# Mutating a minibinder against a Panicum GRF-type domain-containing protein

The starting design is a helical, 74-residue minibinder that lies along a helix of its target, a GRF-type domain-containing protein from Panicum, and reaches onto nearby strands and loops. All structures and binding outcomes here are computed, and none is measured experimentally.

Target: MAESSSQGSRISVGSRGVRGLLRSRPPVPHREGPLAYEPTVVCVRNRKAPRWILWSDDNSGRRYYRCSRARTDGDCGFYVWYDPEHTTFMKNLLLDLRNAVWELRSKAEDMLS

Starting binder: QDLYGDEYYREFLSKLASLSAEEWAKLISIIADFDADTIYEIYKFIRAANPELGDQFAYGLSGRKEFFLKVLSN

Co-folded model of the target and the binder:
């Protein structure tokens, strides 16, 4: 099965490309949207900056603010960490949490098929 | 049932149970930024293995109203 491994969603906002990047994994969903946080932080263009949670192997669970137009022509380049670097213990715990969430979602998707 | 890599999940749950209050608060702060459905999935997973830890998790996230309403209705 090409669905393969079901590594779950892991990185980058939004999918890129059709098939070769189907294994690109978006972040775990935030709240009702990446702007549903307070207090407001604005980018250099004075737009509320979305807050995201990374799920990369090295920074799982580390939150950051990013330009709302990231990776488009309107990208102002704003990128600011909300969380300092986590301790090694917390990094490993958050990585385990990511893997558990991805696995639970993979199981749910399989049952719906 | 053991499809979740039972030993792996036991170790993970053991880590959760061993967190200091500060570590727990940090973890809860991060999870509070998830959408309510994801929070509920994590809650069910923890509660199934450790009901007391599940209660602690749910009360730590009671400020996420959509999630907590699901907890109270189930």
């Amino acid at each position: 099965m090409a669905e393969s491994s079901s590594q779950g969603s892991r990185i980058s906002v939004g999918s890129r490309g059709v098939r070769g990047l189907l294994r690109s994994r978006p972040p775990v969903p935030h709240r009702e949207g990446p702007l549903a946080y307070e207090p407001t932080v604005v980018c250099v263009r004075n737009r509320k900056a979305p807050r995201w949670i990374l799920w990369s192997d090295d920074n799982s669970g580390r939150r950051y603010y990013r330009c709302s137009r990231a990776r488009t022509d309107g990208d102002c380049g704003f990128y600011v960490w909300y969380d300092p670097e986590h301790t090694t213990f917390m990094k490993n715990l958050l990585l385990d949490l990511r893997n558990a969430v991805w696995e639970l979602r993979s199981k749910a998707e399989d049952m719906l098929s | 049932q053991d499809l979740y890599g039972d030993e792996y999940y036991r170790e993970f749950l053991s880590k959760l149970a061993s967190l200091s209050a500060e570590e727990w608060a940090k973890l809860i702060s991060i999870i509070a930024d998830f959408d309510a459905d994801t929070i509920y999935e994590i809650y069910k997973f923890i509660r199934a293995a450790n009901p007391e830890l599940g209660d602690q998790f749910a009360y730590g996230l009671s400020g996420r109203k959509e999630f907590f309403l699901k907890v109270l209705s189930n």

Binder F12, L27, I30, I31 and I42 cover a hydrophobic stretch formed by target L93, L94, L97 and V101. Around it, binder K15 pairs with target D96, binder E41 with target R105, and binder D33 with target R31, R51 and R63. Each step mutates the best binder so far, called the reference, and is compared with it.

## 1. L27D

L27D is predicted to be severely damaging and is dropped. Binder L27, in helix 2, rests against target L93, whereas the mutant cannot be placed reliably. The likely cause is the cost of burying a charge against a hydrophobic surface.

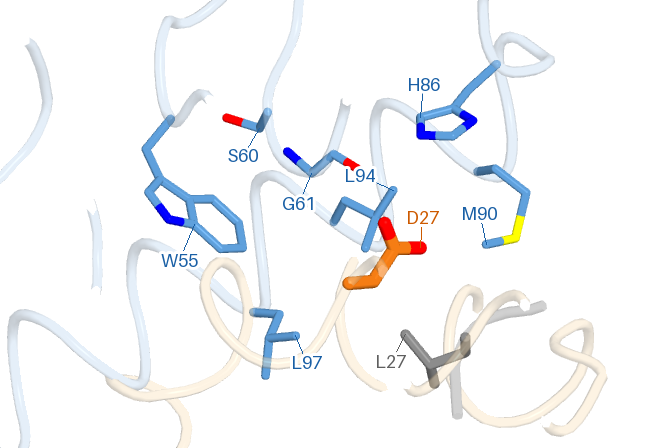
L27D overlaid on the reference pose near target M90, L94 and L97, with the old side chain gray, the new one orange and target residues blue. Here and below, any dashes link polar atoms that lie close in one sampled model; the text goes by what most predictions agree on, which may be fewer bonds.

## 2. S29Q

S29Q scores below the reference and is not kept. The serine in helix 2 hydrogen-bonds to target R63, which glutamine only grazes, and binder K26 loses its salt bridge to target D83. A longer side chain appears to fit this polar contact poorly.

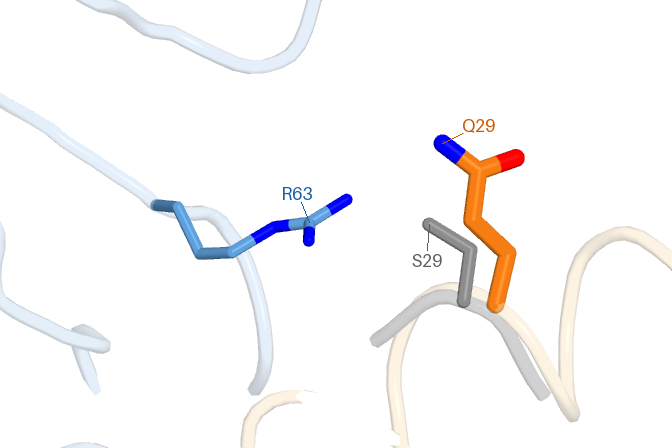
S29Q beside target R63.

## 3. G5P and V71A

With G5P and V71A, the design is far less likely to bind, by the model, so the reference stands. Loop residue G5 only brushes target E103, V71 in helix 5 has no lasting target contact, and the mutant has no dependable pose. These contacts do not explain the loss, which could come from either mutation.

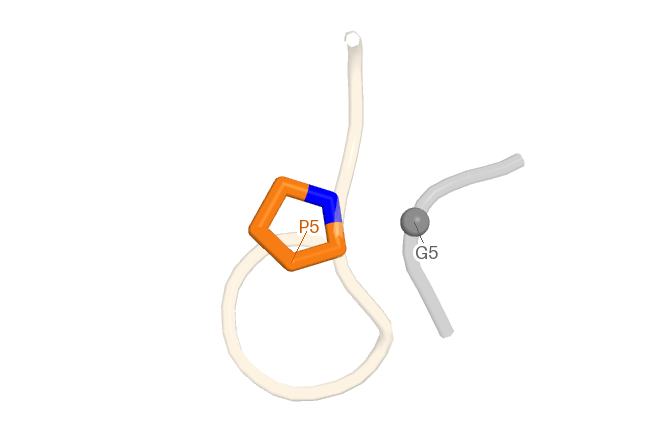
G5P, with no target residue near enough to show.

## 4. D6S

D6S is expected to help, and the mutant becomes the reference. The loop aspartate has no stable partner, while serine hydrogen-bonds to target E103. Removing a negative charge near that glutamate may matter as well as the new bond. Elsewhere, binder T38 gains contact with target V101, and binder D33 loses its salt bridge to target R63.

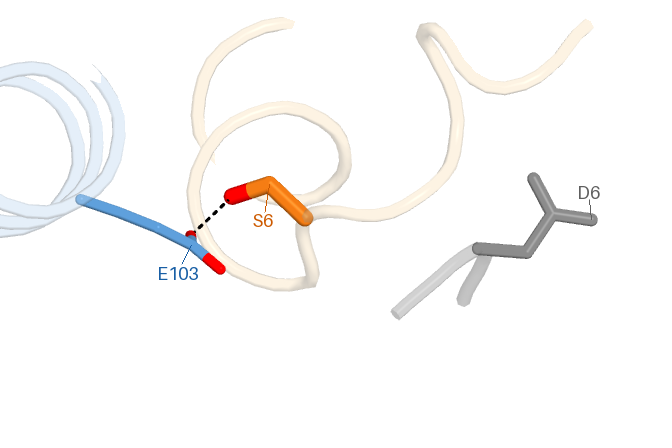
D6S beside target E103, with the earlier binder overlaid on the new pose.

## 5. E11K

E11K is predicted to be tolerated but brings no gain, and it is not adopted. Both side chains lie against target D96 from helix 1. Lysine removes a pairing of like charges without forming a salt bridge, suggesting that this repulsion costs little.

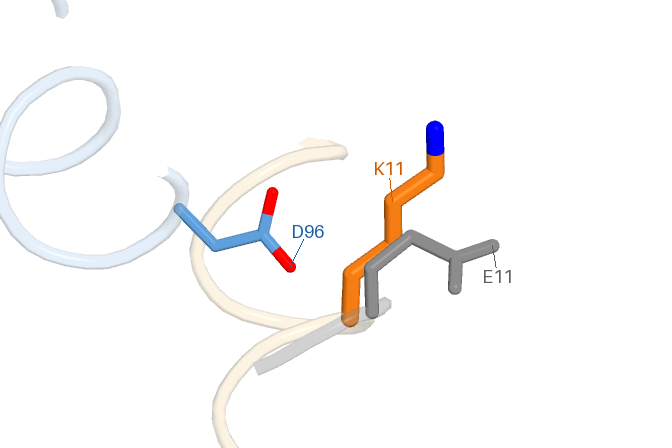
E11K beside target D96.

## 6. I31N

I31N scores far below the reference and is discarded. The isoleucine in helix 2 meets target L97, and with asparagine no reliable arrangement emerges. A polar amide probably cannot replace that hydrophobic packing.

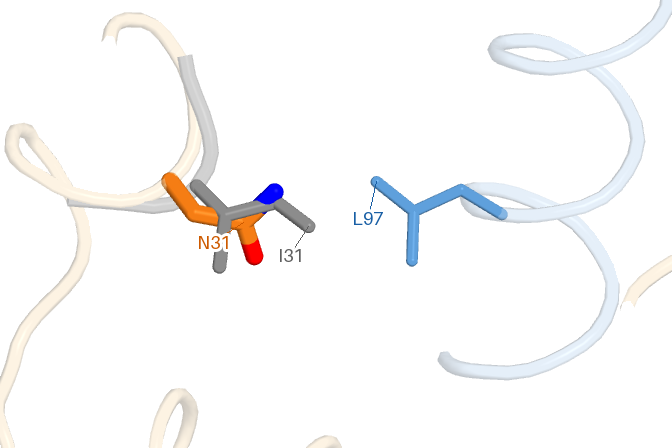
I31N near target L97.

## 7. R64L

R64L is expected to hurt greatly, so arginine stays. This loop arginine lies against target R31 despite their shared charge, while leucine scarcely reaches it. Arginines can stack and donate hydrogen bonds, which may outweigh the repulsion here.

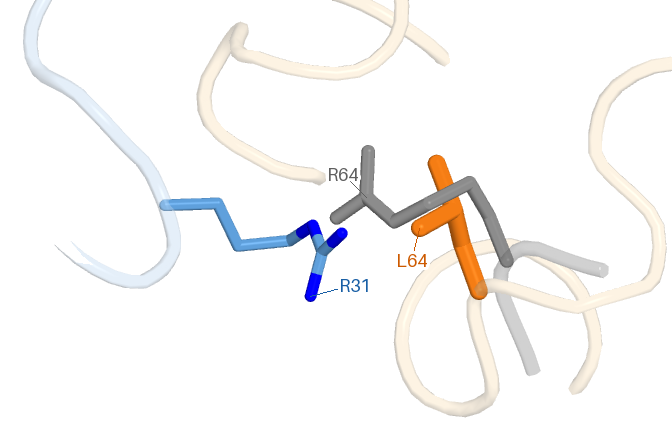
R64L beside target R31.

## 8. R64K

R64K makes binding less likely, by the model, and is rejected. Lysine gives up the packing on target R31 and only skims target E32. The binder shifts, bringing its I30 against target G61 and its D33 against target I53. Since neither leucine nor lysine substitutes, the position seems to favor arginine's guanidinium group specifically.

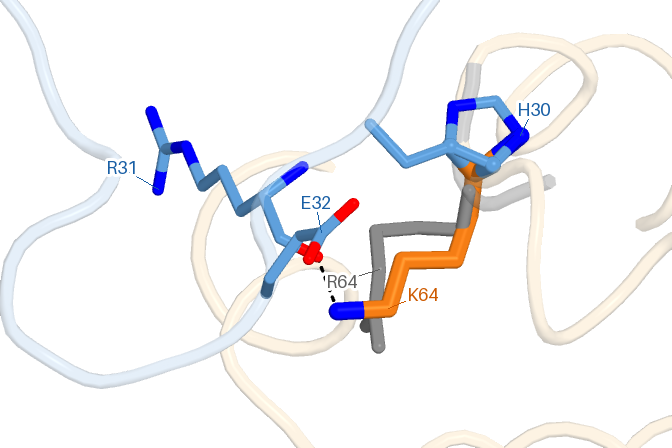
R64K near target H30, R31 and E32, with the earlier binder overlaid on the new pose.

## 9. S29M

S29M is predicted to be highly damaging, leaving the reference unchanged. Methionine lacks the hydroxyl that bonds to target R63, and the mutant's placement is uncertain. Together with the glutamine result, this points to a site suited to a small polar residue.

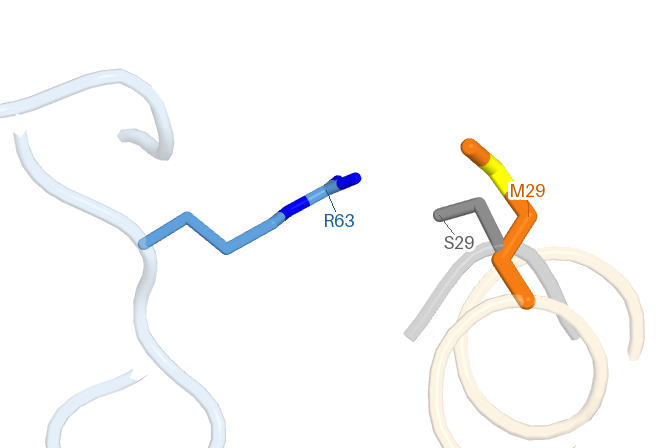
S29M near target R63.

## 10. E11L and L27V

The pair E11L and L27V scores below the reference and is set aside. Binder L11 still touches target D96, while position 27 trades target L93 for M90. Given the tolerance of lysine at position 11, the shorter valine is the likelier cause, although neither mutation is tested alone.

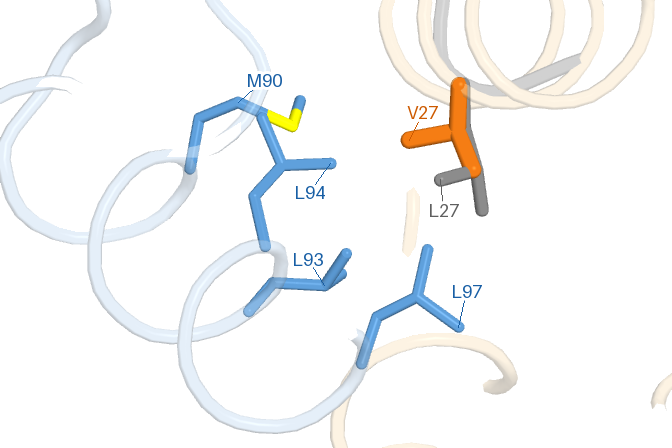
L27V among target M90, L93, L94 and L97.

## 11. K15R

By the model, K15R leaves the design much less likely to bind, and lysine is retained. From helix 1, K15 fits against target F89, N92 and L93 and forms a salt bridge with target D96. The mutant has no trustworthy pose despite keeping the charge, perhaps because arginine's broader tip does not fit.

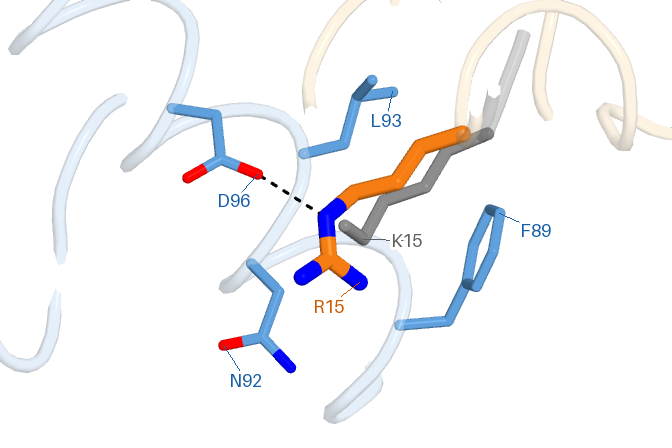
K15R near target F89, N92, L93 and D96.

## 12. F12N and A32V

Together, F12N and A32V are expected to hurt badly, and neither is kept. F12 in helix 1 covers target L93 and L97, while A32 in helix 2 hardly meets target R31. The mutant cannot be positioned with confidence. Lost aromatic packing is a plausible cause, but valine could also disturb its helix.

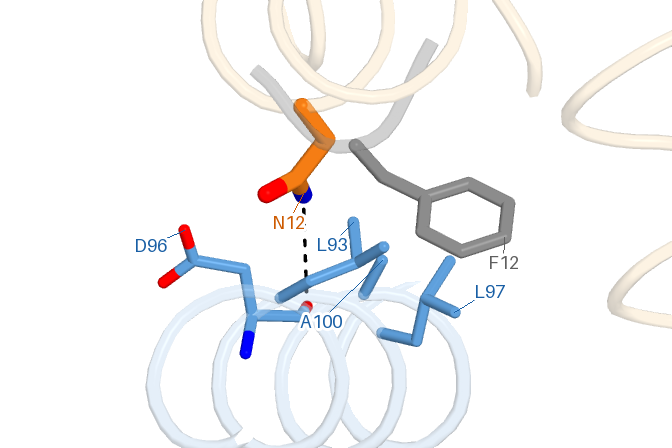
F12N near target L93, D96, L97 and A100.

## 13. L16I and I42W

The design with L16I and I42W scores far below the reference and is dropped. Binder I16 sits more fully against target L93, and W42 in helix 3 adds target W55 to the existing contacts with target L97 and V101. However, binder S29 loses its hydrogen bond to target R63, and binder Y9 and E23 leave target A100 and M90, respectively. The bulky tryptophan may distort the wider fit, though its effect is not isolated.

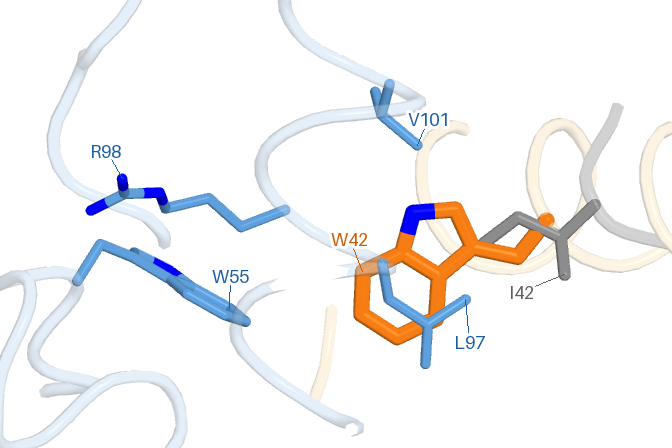
I42W among target W55, L97, R98 and V101.

## 14. D37E and F45M

D37E with F45M is predicted to be advantageous, and both helix 3 mutations enter the reference. Position 37 has no persistent target contact in either form. F45 touches target L104 in the starting design but has no steady partner going into this step, whereas methionine lies against target A100, V101 and L104. Binder Y4 also gains target L104, while binder I31 and F34 lose target L97. Flexible methionine may follow the target helix better, but a contribution from D37E cannot be excluded.

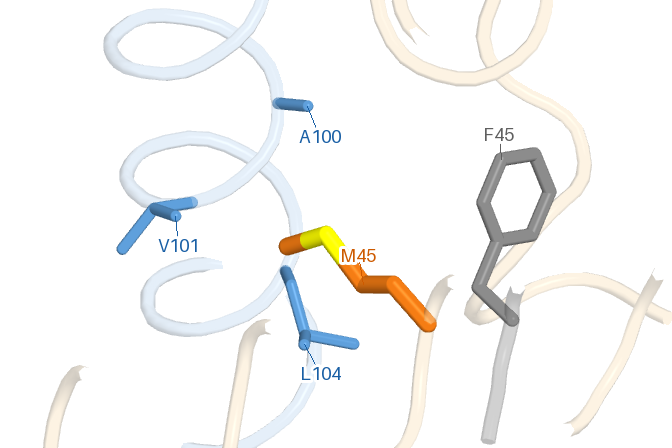
F45M beside target A100, V101 and L104.

## 15. F34L

F34L scores above the reference and is carried forward. The loop phenylalanine contacts target I53 and W55, while leucine keeps only I53. Binder D33 also settles against target I53 and loses its backbone hydrogen bond to target R31. A smaller hydrophobic residue may seat the loop more comfortably, though the contacts alone do not explain the gain.

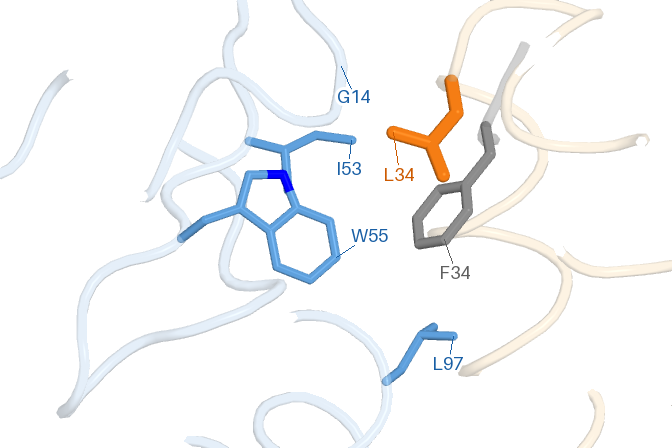
F34L near target I53, W55 and L97.

## 16. S6Y

S6Y is predicted to be neutral, so serine remains. Tyrosine exchanges the hydrogen bond to target E103 for packing on target L104 and K107, while binder L3 loses those residues and target M111. The gains and losses may cancel. Serine and tyrosine both lack the original aspartate's charge, which may be what this position favors.

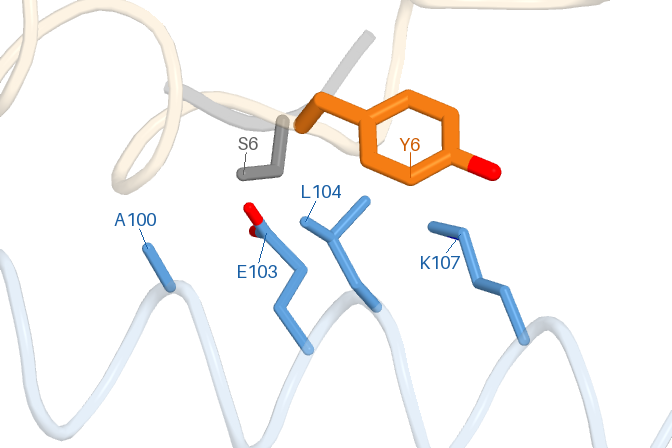
S6Y near target A100, E103, L104 and K107.

## The final design and what the target favors

The best design comes from step 15 and carries D6S, F34L, D37E and F45M. By the model, it is far more likely to bind than the starting design, and its interface is predicted with confidence.

Final binder: QDLYGSEYYREFLSKLASLSAEEWAKLISIIADLDAETIYEIYKMIRAANPELGDQFAYGLSGRKEFFLKVLSN

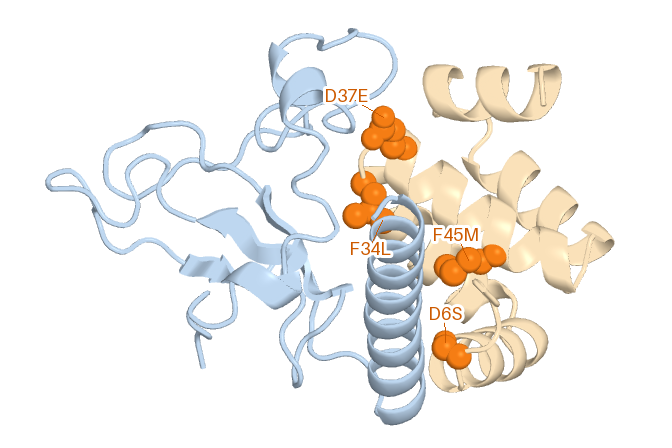
The final complex, with the target pale blue, the binder pale orange and the mutated side chains as orange spheres.

The predictions favor hydrophobic cover along the target helix, with binder F12, L27, I30 and I42 over target L93, L94 and L97, and binder L3, Y4 and M45 at target L104. Methionine at 45 is supported only together with D37E. Leucine is preferred to phenylalanine at binder position 34, and isoleucine to asparagine at 31, even though I31 has no steady target contact in the final design.

Around this core, the predictions favor binder K15 at target D96, the small hydroxyl of binder S29 at target R63, binder R64 at target R31, and an uncharged serine or tyrosine at binder position 6. Binder D33 and E41 form modelled salt bridges with target arginines, but no alternatives are tested.

The changes to avoid are polar or charged residues at binder positions 27 and 31, longer side chains at 29, and lysine–arginine swaps at 15 and 64. Paired mutations also argue, less firmly, against a polar residue at 12 and added bulk at 42.